The starting design was an antibody Fv that sat against a helix and a neighbouring loop and strand of a bacterial 4,5-dioxygenase. All structures and binding effects described here were computed, not measured.

Target: MAINGFHAHVYFDEHTFSQAAALCQAAHQRFSIPMGHMHRKPVGPHPCWSCQLTLPRRLVGEVIPWLMASRNGLTVFVHGLSGDDLRDHTELVMWLGDSLPLDLSTFGLSP

Starting design: VH: EVTLKESGPALVKPTQTLTLTCTFSGFSLSDPNYGVGWIRQPPGKALEWLANIFFLDFKSYNPSLKNRLTISKDTSKNQVVLTMTNMDPVDTATYYCARVNGKGISVWGQGTMVTVSS VL: DIQMTQSPSSLSASVGDRVTITCLASEDILKFLAWYQQKPGKAPKLLIYAADKLQSGVPSRFSGSGSGTDYTLTISSLQPEDFATYYCQQYFLTSYTFGGGTKVEIK

Folding the sequences together gives this model.
């Protein structure tokens, strides 16, 4: 079984901050899902500014298509939550838009 | 330094409407990372979440109280107002406002005791 | 609505004891779980967020663990200032829910 939850990380920069904030708040409002902090610096494995959305399994089938239709050019990195951070960020992944290299050193690995 | 302070009546009669104001400093509701929430605690009982409001006027309410609660904000004054209709003696509690963020309820006000009695 | 079942409702312990408090959620809350400490006459204070992350300024004797529906707060060596009531709280969905509280008393 089964991955019971997902993170969707909305990526942005100073020029797209307002667009990303609006997208994340809209997802939060529409689906009642948690919206994380709007980071104005790279955090963890993420190569740019980001905001995390957390998706329960029961809502993933609604949220992902909505993000596809609504992201309007923003990259969204989606990954499963298995309890193994490295696997989550390397194997259990989906990219809406072009993929970006992650900083896996956060998980004790060097490129 | 983040602070929040509750103000409003200490005594309300049954059936009246309670209006509480939260005045805060050290953050702004124009920042998408923060919201303000209300929590109450009847004497000797557990905490009960009431409502949240966020920067784009997104609001959420405790489902069991939704028909009695209204939350609003004045971002320029750093104020949030909670209105609760049809007060009853069982609503006697300490009412807290608090800053809400990605950590849940990060900073609490000192609370204000509201007694509902004839 | 997500129910939180917190146990025990009270416990007695001595300074230096290891104390554990548990919370069970009615569904998977994906580690969106916070722990609060409340002393008599005072507002609650955030101790742990995201199930296992220590809030700034909180002593390292406090720790959180768990995932899915099962969560635990541990105080590794109880101190005199730790006698208080502790609450868990889920913030996974827009409707927040608290556990019933655990009163930790001096033995």
């Amino acid at each position: 079984m089964a991955i019971n939850g997902f993170h969707a990380h909305v990526y942005f920069d100073e020029h797209t901050f307002s667009q990303a904030a609006a997208l994340c708040q809209a997802a939060h409002q529409r689906f009642s899902i948690p919206m994380g902090h709007m980071h104005r610096k790279p955090v963890g494995p993420h190569p740019c500014w980001s905001c995390q959305l957390t998706l329960p399994r029961r809502l993933v089938g609604e949220v992902i298509p909505w993000l596809m239709a609504s992201r309007n050019g923003l990259t969204v990195f989606v990954h499963g939550l298995s309890g193994d951070d490295l696997r989550d960020h390397t194997e259990l992944v989906m990219w809406l838009g072009d993929s970006l290299p992650l900083d896996l050193s956060t998980f004790g690995l060097s490129p | 330094e983040v602070t929040l302070k509750e103000s409003g009546p200490a005594l309300v009669k049954p059936t009246q409407t309670l209006t509480l104001t939260c005045t805060f400093s050290g953050f702004s509701l124009s920042d998408p990372n923060y919201g303000v929430g209300w929590i109450r605690q009847p004497p000797g009982k557990a905490l009960e979440w009431l409502a949240n409001i966020f920067f784009l006027d997104f609001k959420s309410y405790n489902p069991s109280l939704k028909n009695r609660l209204t939350i609003s904000k004045d971002t320029s004054k750093n104020q949030v107002v909670l209105t609760m209709t049809n007060m009853d003696p069982v609503d006697t509690a300490t009412y807290y406002c608090a800053r809400v963020n990605g950590k849940g309820i990060s900073v609490w006000g000192q609370g204000t005791m509201v007694t509902v009695s004839s | 609505d997500i129910q939180m079942t917190q146990s025990p409702s009270s416990l007695s312990a001595s300074v230096g004891d290891r104390v554990t408090i548990t919370c069970l959620a009615s569904e998977d809350i994906l580690k969106f779980l916070a722990w609060y400490q409340q002393k008599p006459g005072k507002a609650p204070k955030l101790l742990i967020y995201a199930a296992d992350k220590l809030q700034s300024g909180v002593p390292s004797r406090f720790s959180g663990s768990g995932s899915g529906t099962d969560y635990t707060l541990t105080i590794s060596s109880l101190q005199p200032e730790d006698f208080a009531t502790y609450y868990c709280q889920q913030y996974f969905l827009t409707s927040y829910t608290f556990g019933g509280g655990t009163k930790v008393e001096i033995k």

Numbering runs sequentially along each chain rather than by an antibody scheme. Heavy-chain Pro32 and Asn33 lay around target Met38, while heavy-chain Phe55, Leu56 and Phe58 lined the target helix from Gln25 to Gln29. Light-chain Leu30, Phe32 and Phe92 covered the patch around target Pro34 and Pro56. Light-chain Thr94 touched target Ser32, and light-chain Glu27 formed a salt bridge with target Arg58.

The first candidate, heavy-chain P32K, replaced a CDR-H1 proline that rested against target Phe17, Ala21 and Met38. With it, the binder was predicted to bind less avidly than the starting design. The lysine could not be placed reliably; a long, charged side chain probably suited this nonpolar patch poorly.

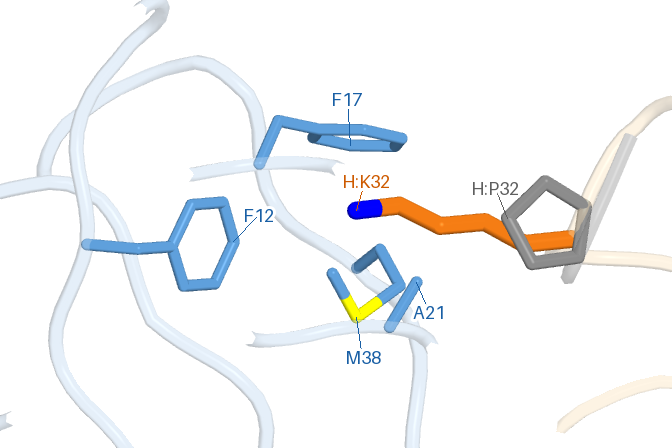
Heavy-chain P32K laid onto the earlier pose, with the old side chain gray, the new one orange, and target Phe12, Phe17, Ala21 and Met38 blue. In every panel, a dashed line is a polar contact in that particular model; the description keeps to bonds found in a majority of the models.

Light-chain L30Y put an aromatic ring in CDR-L1, where leucine had touched target Gly5 and Pro56. The predicted binding outlook was negative. No dependable pose emerged, and the rigid ring may have been too bulky for the space.

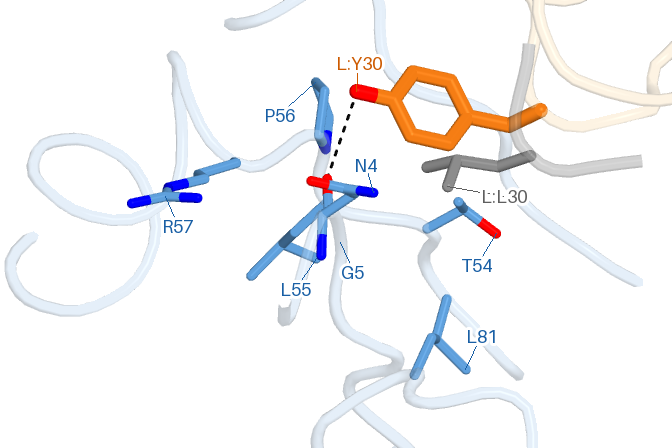
Light-chain L30Y beside target Gly5, Thr54, Leu55 and Pro56.

Heavy-chain N33F removed an asparagine that lay against target His37 and Met38 and hydrogen-bonded to the Met38 backbone. Computed binding went down against the running best. The pose was uncertain, but phenylalanine cannot make that hydrogen bond, which plausibly contributed.

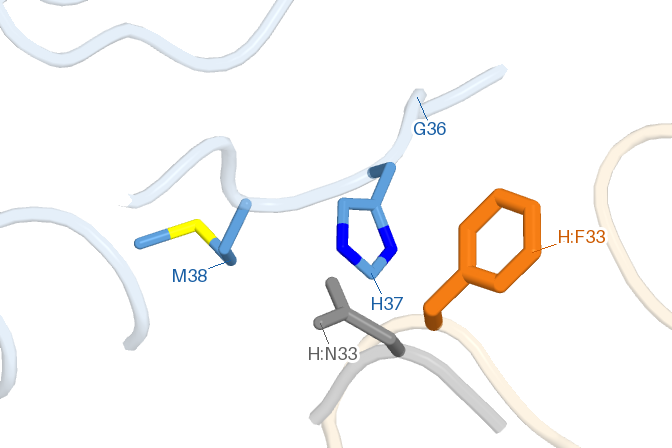
Heavy-chain N33F beside target Gly36, His37 and Met38.

Light-chain L30M exchanged the leucine next to target Gly5 and Pro56 for methionine. The variant was predicted to be better able to bind and became the running best. Methionine contacted target Thr54 and Pro56, while heavy-chain Leu56 gained target Ala22 and light-chain Thr94 gained target His28. A flexible, unbranched side chain may have followed the strand more closely than leucine or tyrosine could.

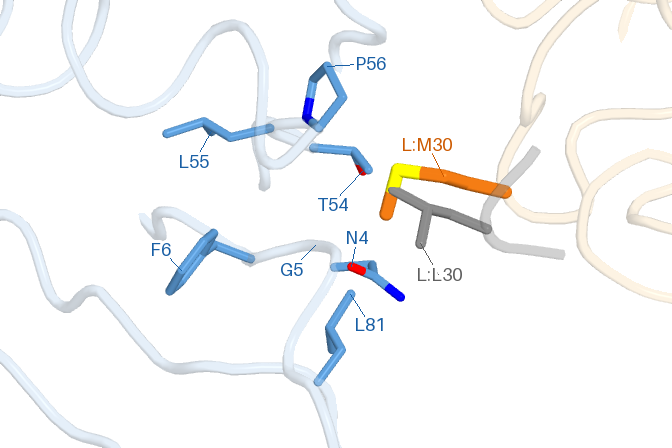
Light-chain L30M with target Gly5, Thr54, Leu55 and Pro56.

Heavy-chain F58E placed an acid in CDR-H2, where the ring had leaned on target Gln25 and Gln29. Modelled target engagement was greatly reduced. With no trustworthy pose, the cause stayed unclear, though partly burying an unpaired charge against the helix could have been costly.

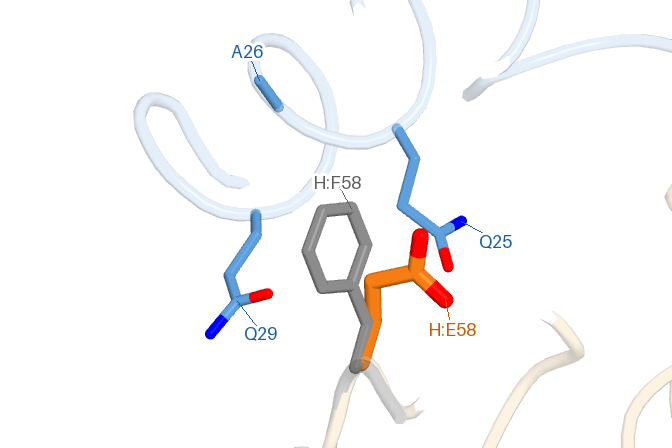
Heavy-chain F58E laid onto the earlier pose, near target Gln25, Ala26 and Gln29.

Light-chain T94Q lengthened a polar CDR-L3 residue that touched target His28 and Ser32. The binder was expected to bind about as before, and threonine stayed. Glutamine kept only the Ser32 contact, suggesting that touching His28 mattered little here.

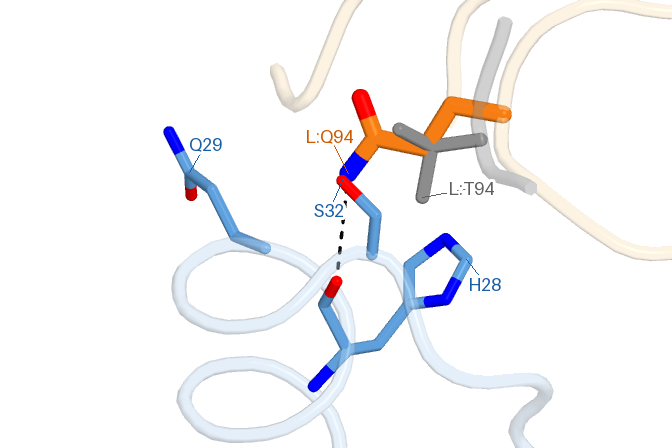
Light-chain T94Q near target His28, Gln29 and Ser32.

Light-chain T94L swapped the same threonine, next to target His28 and Ser32, for a hydrophobic residue. The computed outlook was strongly negative. Leucine had no well-defined placement. Since glutamine had been tolerated, lost polarity or awkward branching seemed likelier causes than length.

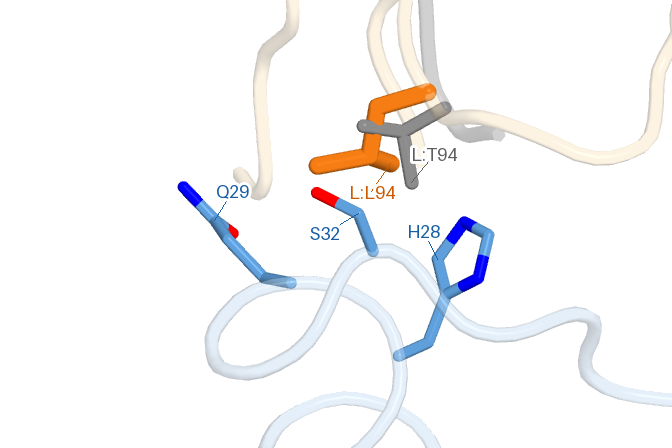
Light-chain T94L near target His28, Gln29 and Ser32.

Light-chain F32R replaced a ring that covered target Pro34 and Thr54. Predicted binding fell far below the running best. The arginine's position was unresolved. Aromatic faces stack well on proline, and a flexible cation was probably a poor substitute.

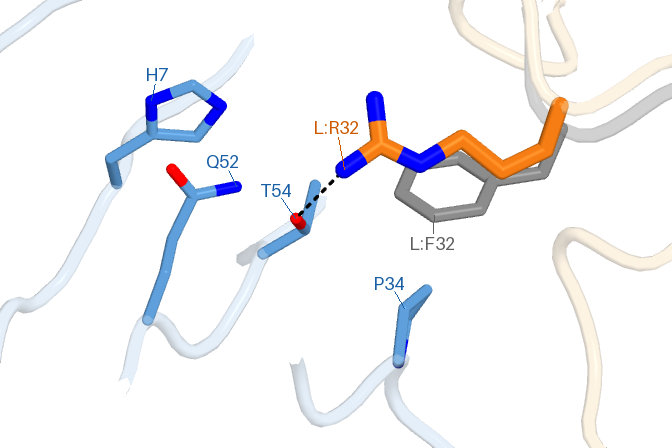
Light-chain F32R among target His7, Pro34, Gln52 and Thr54.

Heavy-chain N33D turned an amide into an acid. In the running best, this asparagine hydrogen-bonded to both target His37 and the Met38 backbone. The variant was predicted to be much less able to bind. No reliable pose was obtained, but aspartate has nearly the same shape, which pointed to the added charge or the missing hydrogen-bond donor.

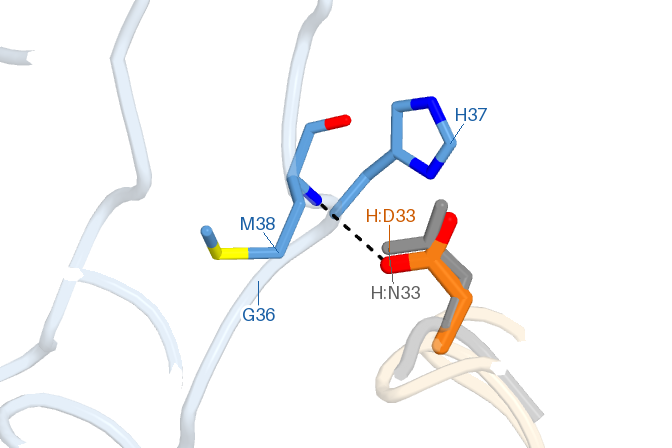
Heavy-chain N33D with target Gly36, His37 and Met38.

Heavy-chain G102E added a side chain to a CDR-H3 glycine that had no consistent contact with the target. Modelled engagement improved greatly, and the substitution was carried forward. Glutamate lay against target Gly36 and His37. No salt bridge appeared, so the gain may have come from filling unused space along the loop.

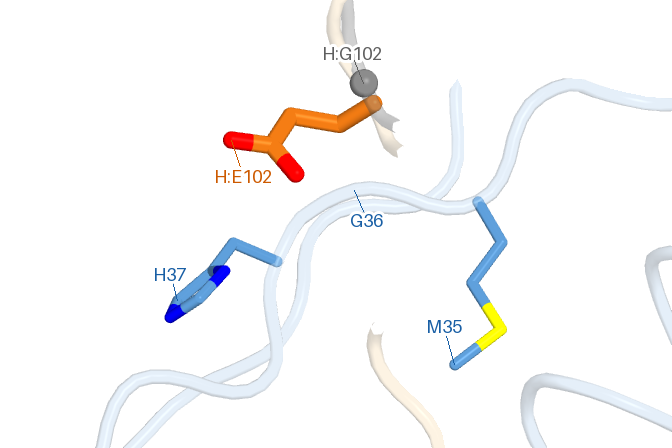
Heavy-chain G102E beside target Met35, Gly36 and His37.

Heavy-chain F58L shrank a residue that by then spanned target Gln25, His28 and Gln29. The binder was predicted to bind less avidly. Leucine retained His28 and Gln29 but lost Gln25, and heavy-chain Phe55 came away from target Ala21. The hold on that stretch of helix had apparently loosened.

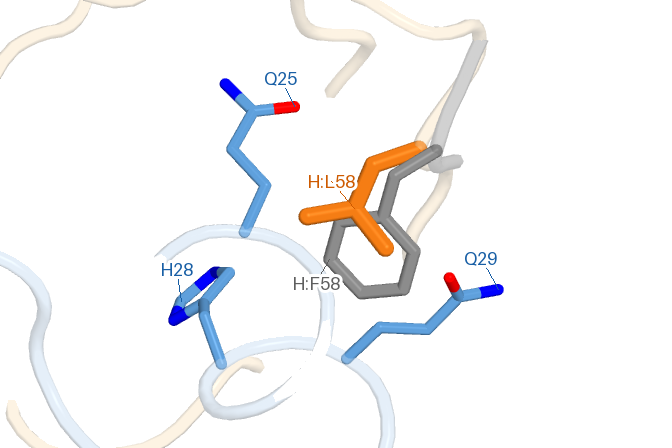
Heavy-chain F58L against target Gln25, His28 and Gln29.

Heavy-chain P32L put a larger hydrophobic residue where proline met target Phe17, Ala21 and Met38. The predicted outlook was strongly negative. Leucine kept Phe17 and Met38 but missed Ala21. Heavy-chain Asn33, Phe55 and Glu102 lost their packing against target Met38, Ala21 and Gly36, respectively, although light-chain Met30 gained target Gly5. These scattered changes suggested that the compact proline had helped seat the surrounding loops.

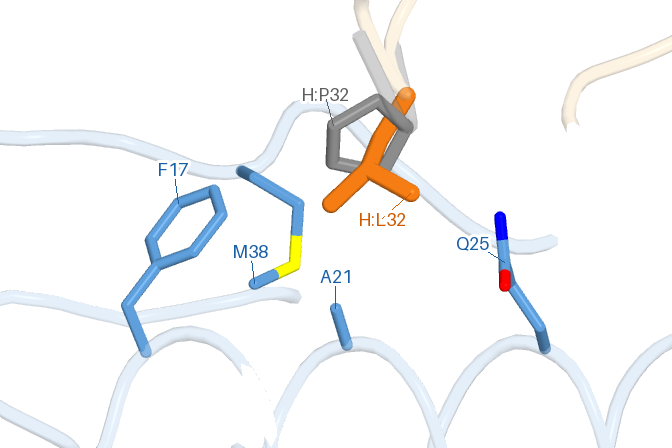
Heavy-chain P32L among target Phe17, Ala21, Gln25 and Met38.

Heavy-chain P32D replaced that proline, still against target Phe17, Ala21 and Met38, with a short acid. Computed binding dropped sharply. Aspartate formed a salt bridge with target Arg40 but lost Ala21, which heavy-chain Leu56 picked up. Heavy-chain Phe55 lost target Gln25, heavy-chain Glu102 lost target His37, and light-chain Leu93 lost target Ser32. The new ion pair apparently could not repay the disturbed fit.

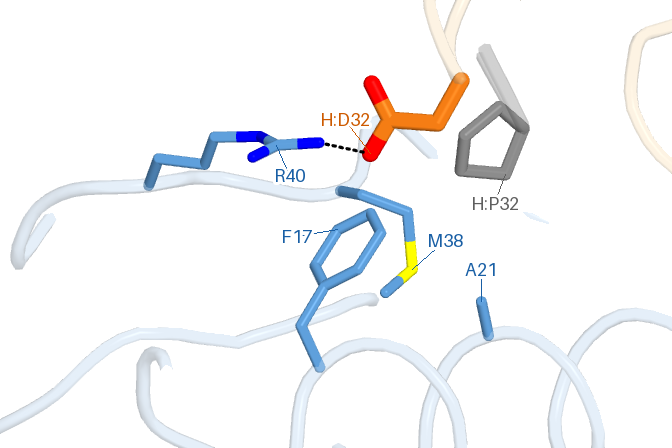
Heavy-chain P32D among target Phe17, Ala21, Met38 and Arg40.

Light-chain L93R brought a positive charge to a CDR-L3 position that touched target Ser32. The variant was predicted to be far better able to bind and became the running best. Arginine kept that contact but sat near target Arg58, a like charge, so its own contacts did not explain the result. The benefit may have been indirect: light-chain Thr94 gained hydrogen bonds to target Ser32, including a backbone bond, and light-chain Met30 reached target Leu55.

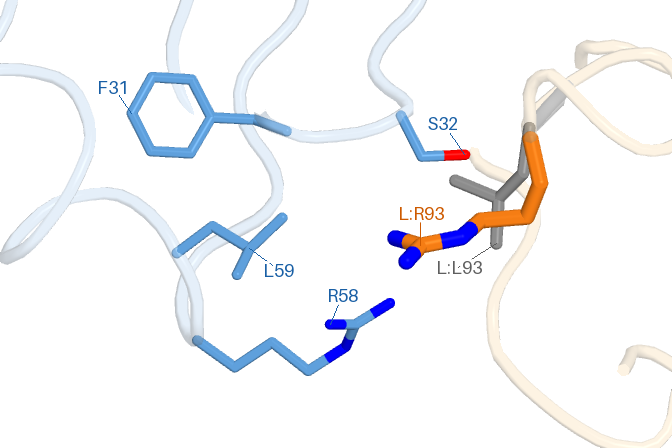
Light-chain L93R near target Phe31, Ser32, Arg58 and Leu59.

Heavy-chain L56M altered a leucine resting on target Ala22. Modelled engagement was comparable to the running best, and leucine was retained. Methionine touched target Gln25 instead, while light-chain Met30 lost target Leu55. The helix seemed to accept either hydrophobic side chain.

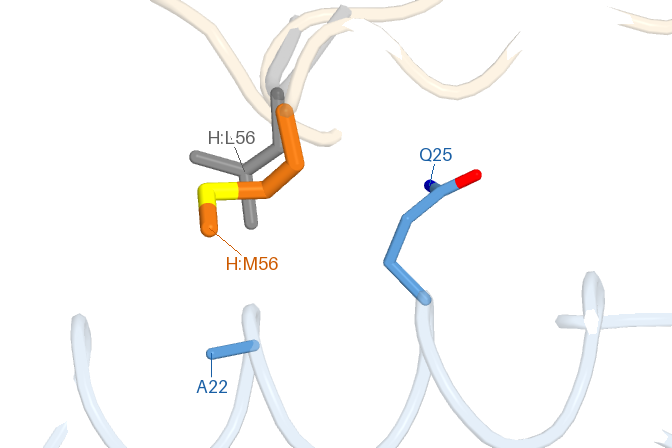
Heavy-chain L56M beside target Ala22 and Gln25.

Light-chain R93P replaced the arginine that lay against target Ser32 and near Arg58. The binder was expected to bind less avidly. Proline touched target His28, Ser32, Ile33 and Pro34, but light-chain Glu27 lost its salt bridge to target Arg58. Light-chain Thr94 also lost target His28 and its backbone hydrogen bond to Ser32. Proline's constrained backbone may have reshaped the loop at a cost that outweighed the wider packing.

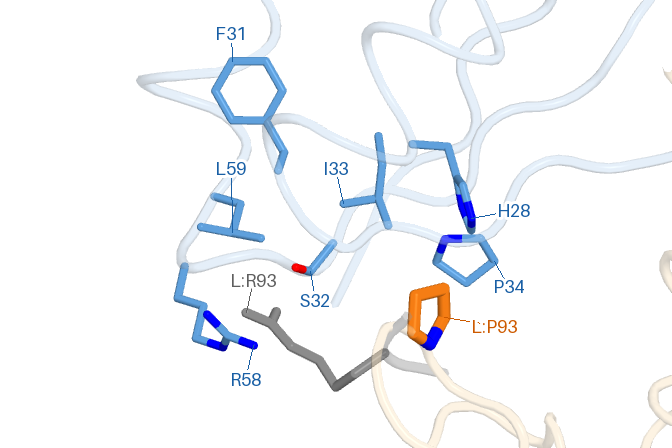
Light-chain R93P with target His28, Ser32, Ile33, Pro34 and Arg58.

Heavy-chain F58S put a small hydroxyl side chain where the ring covered target Gln25, Ala26 and Gln29. Predicted binding was about flat, and phenylalanine stayed. Serine touched Gln25 and hydrogen-bonded to both glutamines, while light-chain Met30 lost target Leu55. Those bonds probably offset the missing ring, something leucine could not offer and glutamate could offer only with a charge.

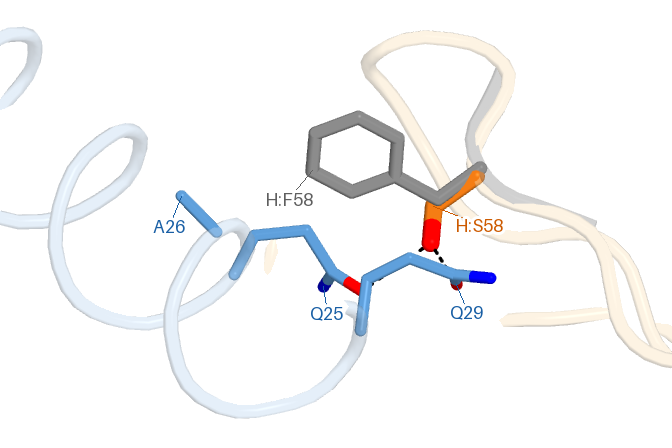
Heavy-chain F58S against target Gln25, Ala26 and Gln29.

The best design overall combined light-chain L30M, heavy-chain G102E and light-chain L93R. It ranked far above the start in predicted binding, and its interface was modelled with confidence.

Final design: VH: EVTLKESGPALVKPTQTLTLTCTFSGFSLSDPNYGVGWIRQPPGKALEWLANIFFLDFKSYNPSLKNRLTISKDTSKNQVVLTMTNMDPVDTATYYCARVNEKGISVWGQGTMVTVSS VL: DIQMTQSPSSLSASVGDRVTITCLASEDIMKFLAWYQQKPGKAPKLLIYAADKLQSGVPSRFSGSGSGTDYTLTISSLQPEDFATYYCQQYFRTSYTFGGGTKVEIK

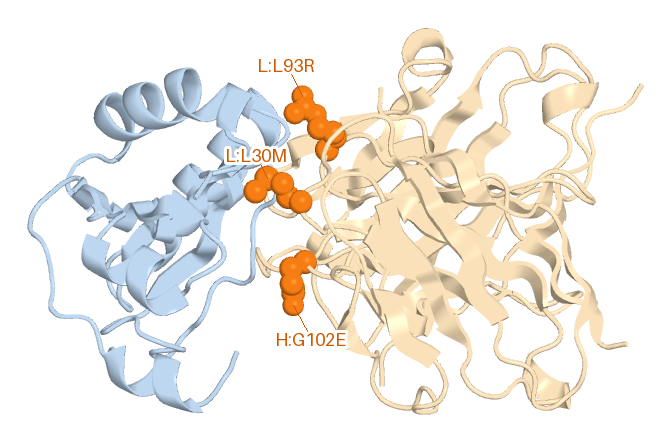
The final complex, with the target pale blue, the binder pale orange and the side chains that differ from the start shown as orange spheres.

On the heavy chain, the predictions favored compact Pro32 against target Phe17, Ala21 and Met38, neutral Asn33 hydrogen-bonding to target His37 and Met38, and Glu102 reaching target Gly36 and His37. Along the target helix, heavy-chain position 56 accepted leucine or methionine, and position 58 accepted either a phenyl ring or a small, neutral hydrogen-bonding group.

On the light chain, they favored flexible Met30 along target Thr54 to Pro56, aromatic Phe32 over target Pro34, and Arg93 followed by a polar residue beside target Ser32. Light-chain Glu27 and Phe92 and heavy-chain Phe54 and Phe55 also contacted the target but were never varied.

The predictions argued against replacing heavy-chain Pro32 or Asn33, and against glutamate or leucine at heavy-chain position 58. On the light chain, they disfavored tyrosine at 30, arginine at 32, proline at 93 and leucine at 94. An added salt bridge or broader packing did not help when established contacts elsewhere were lost with it.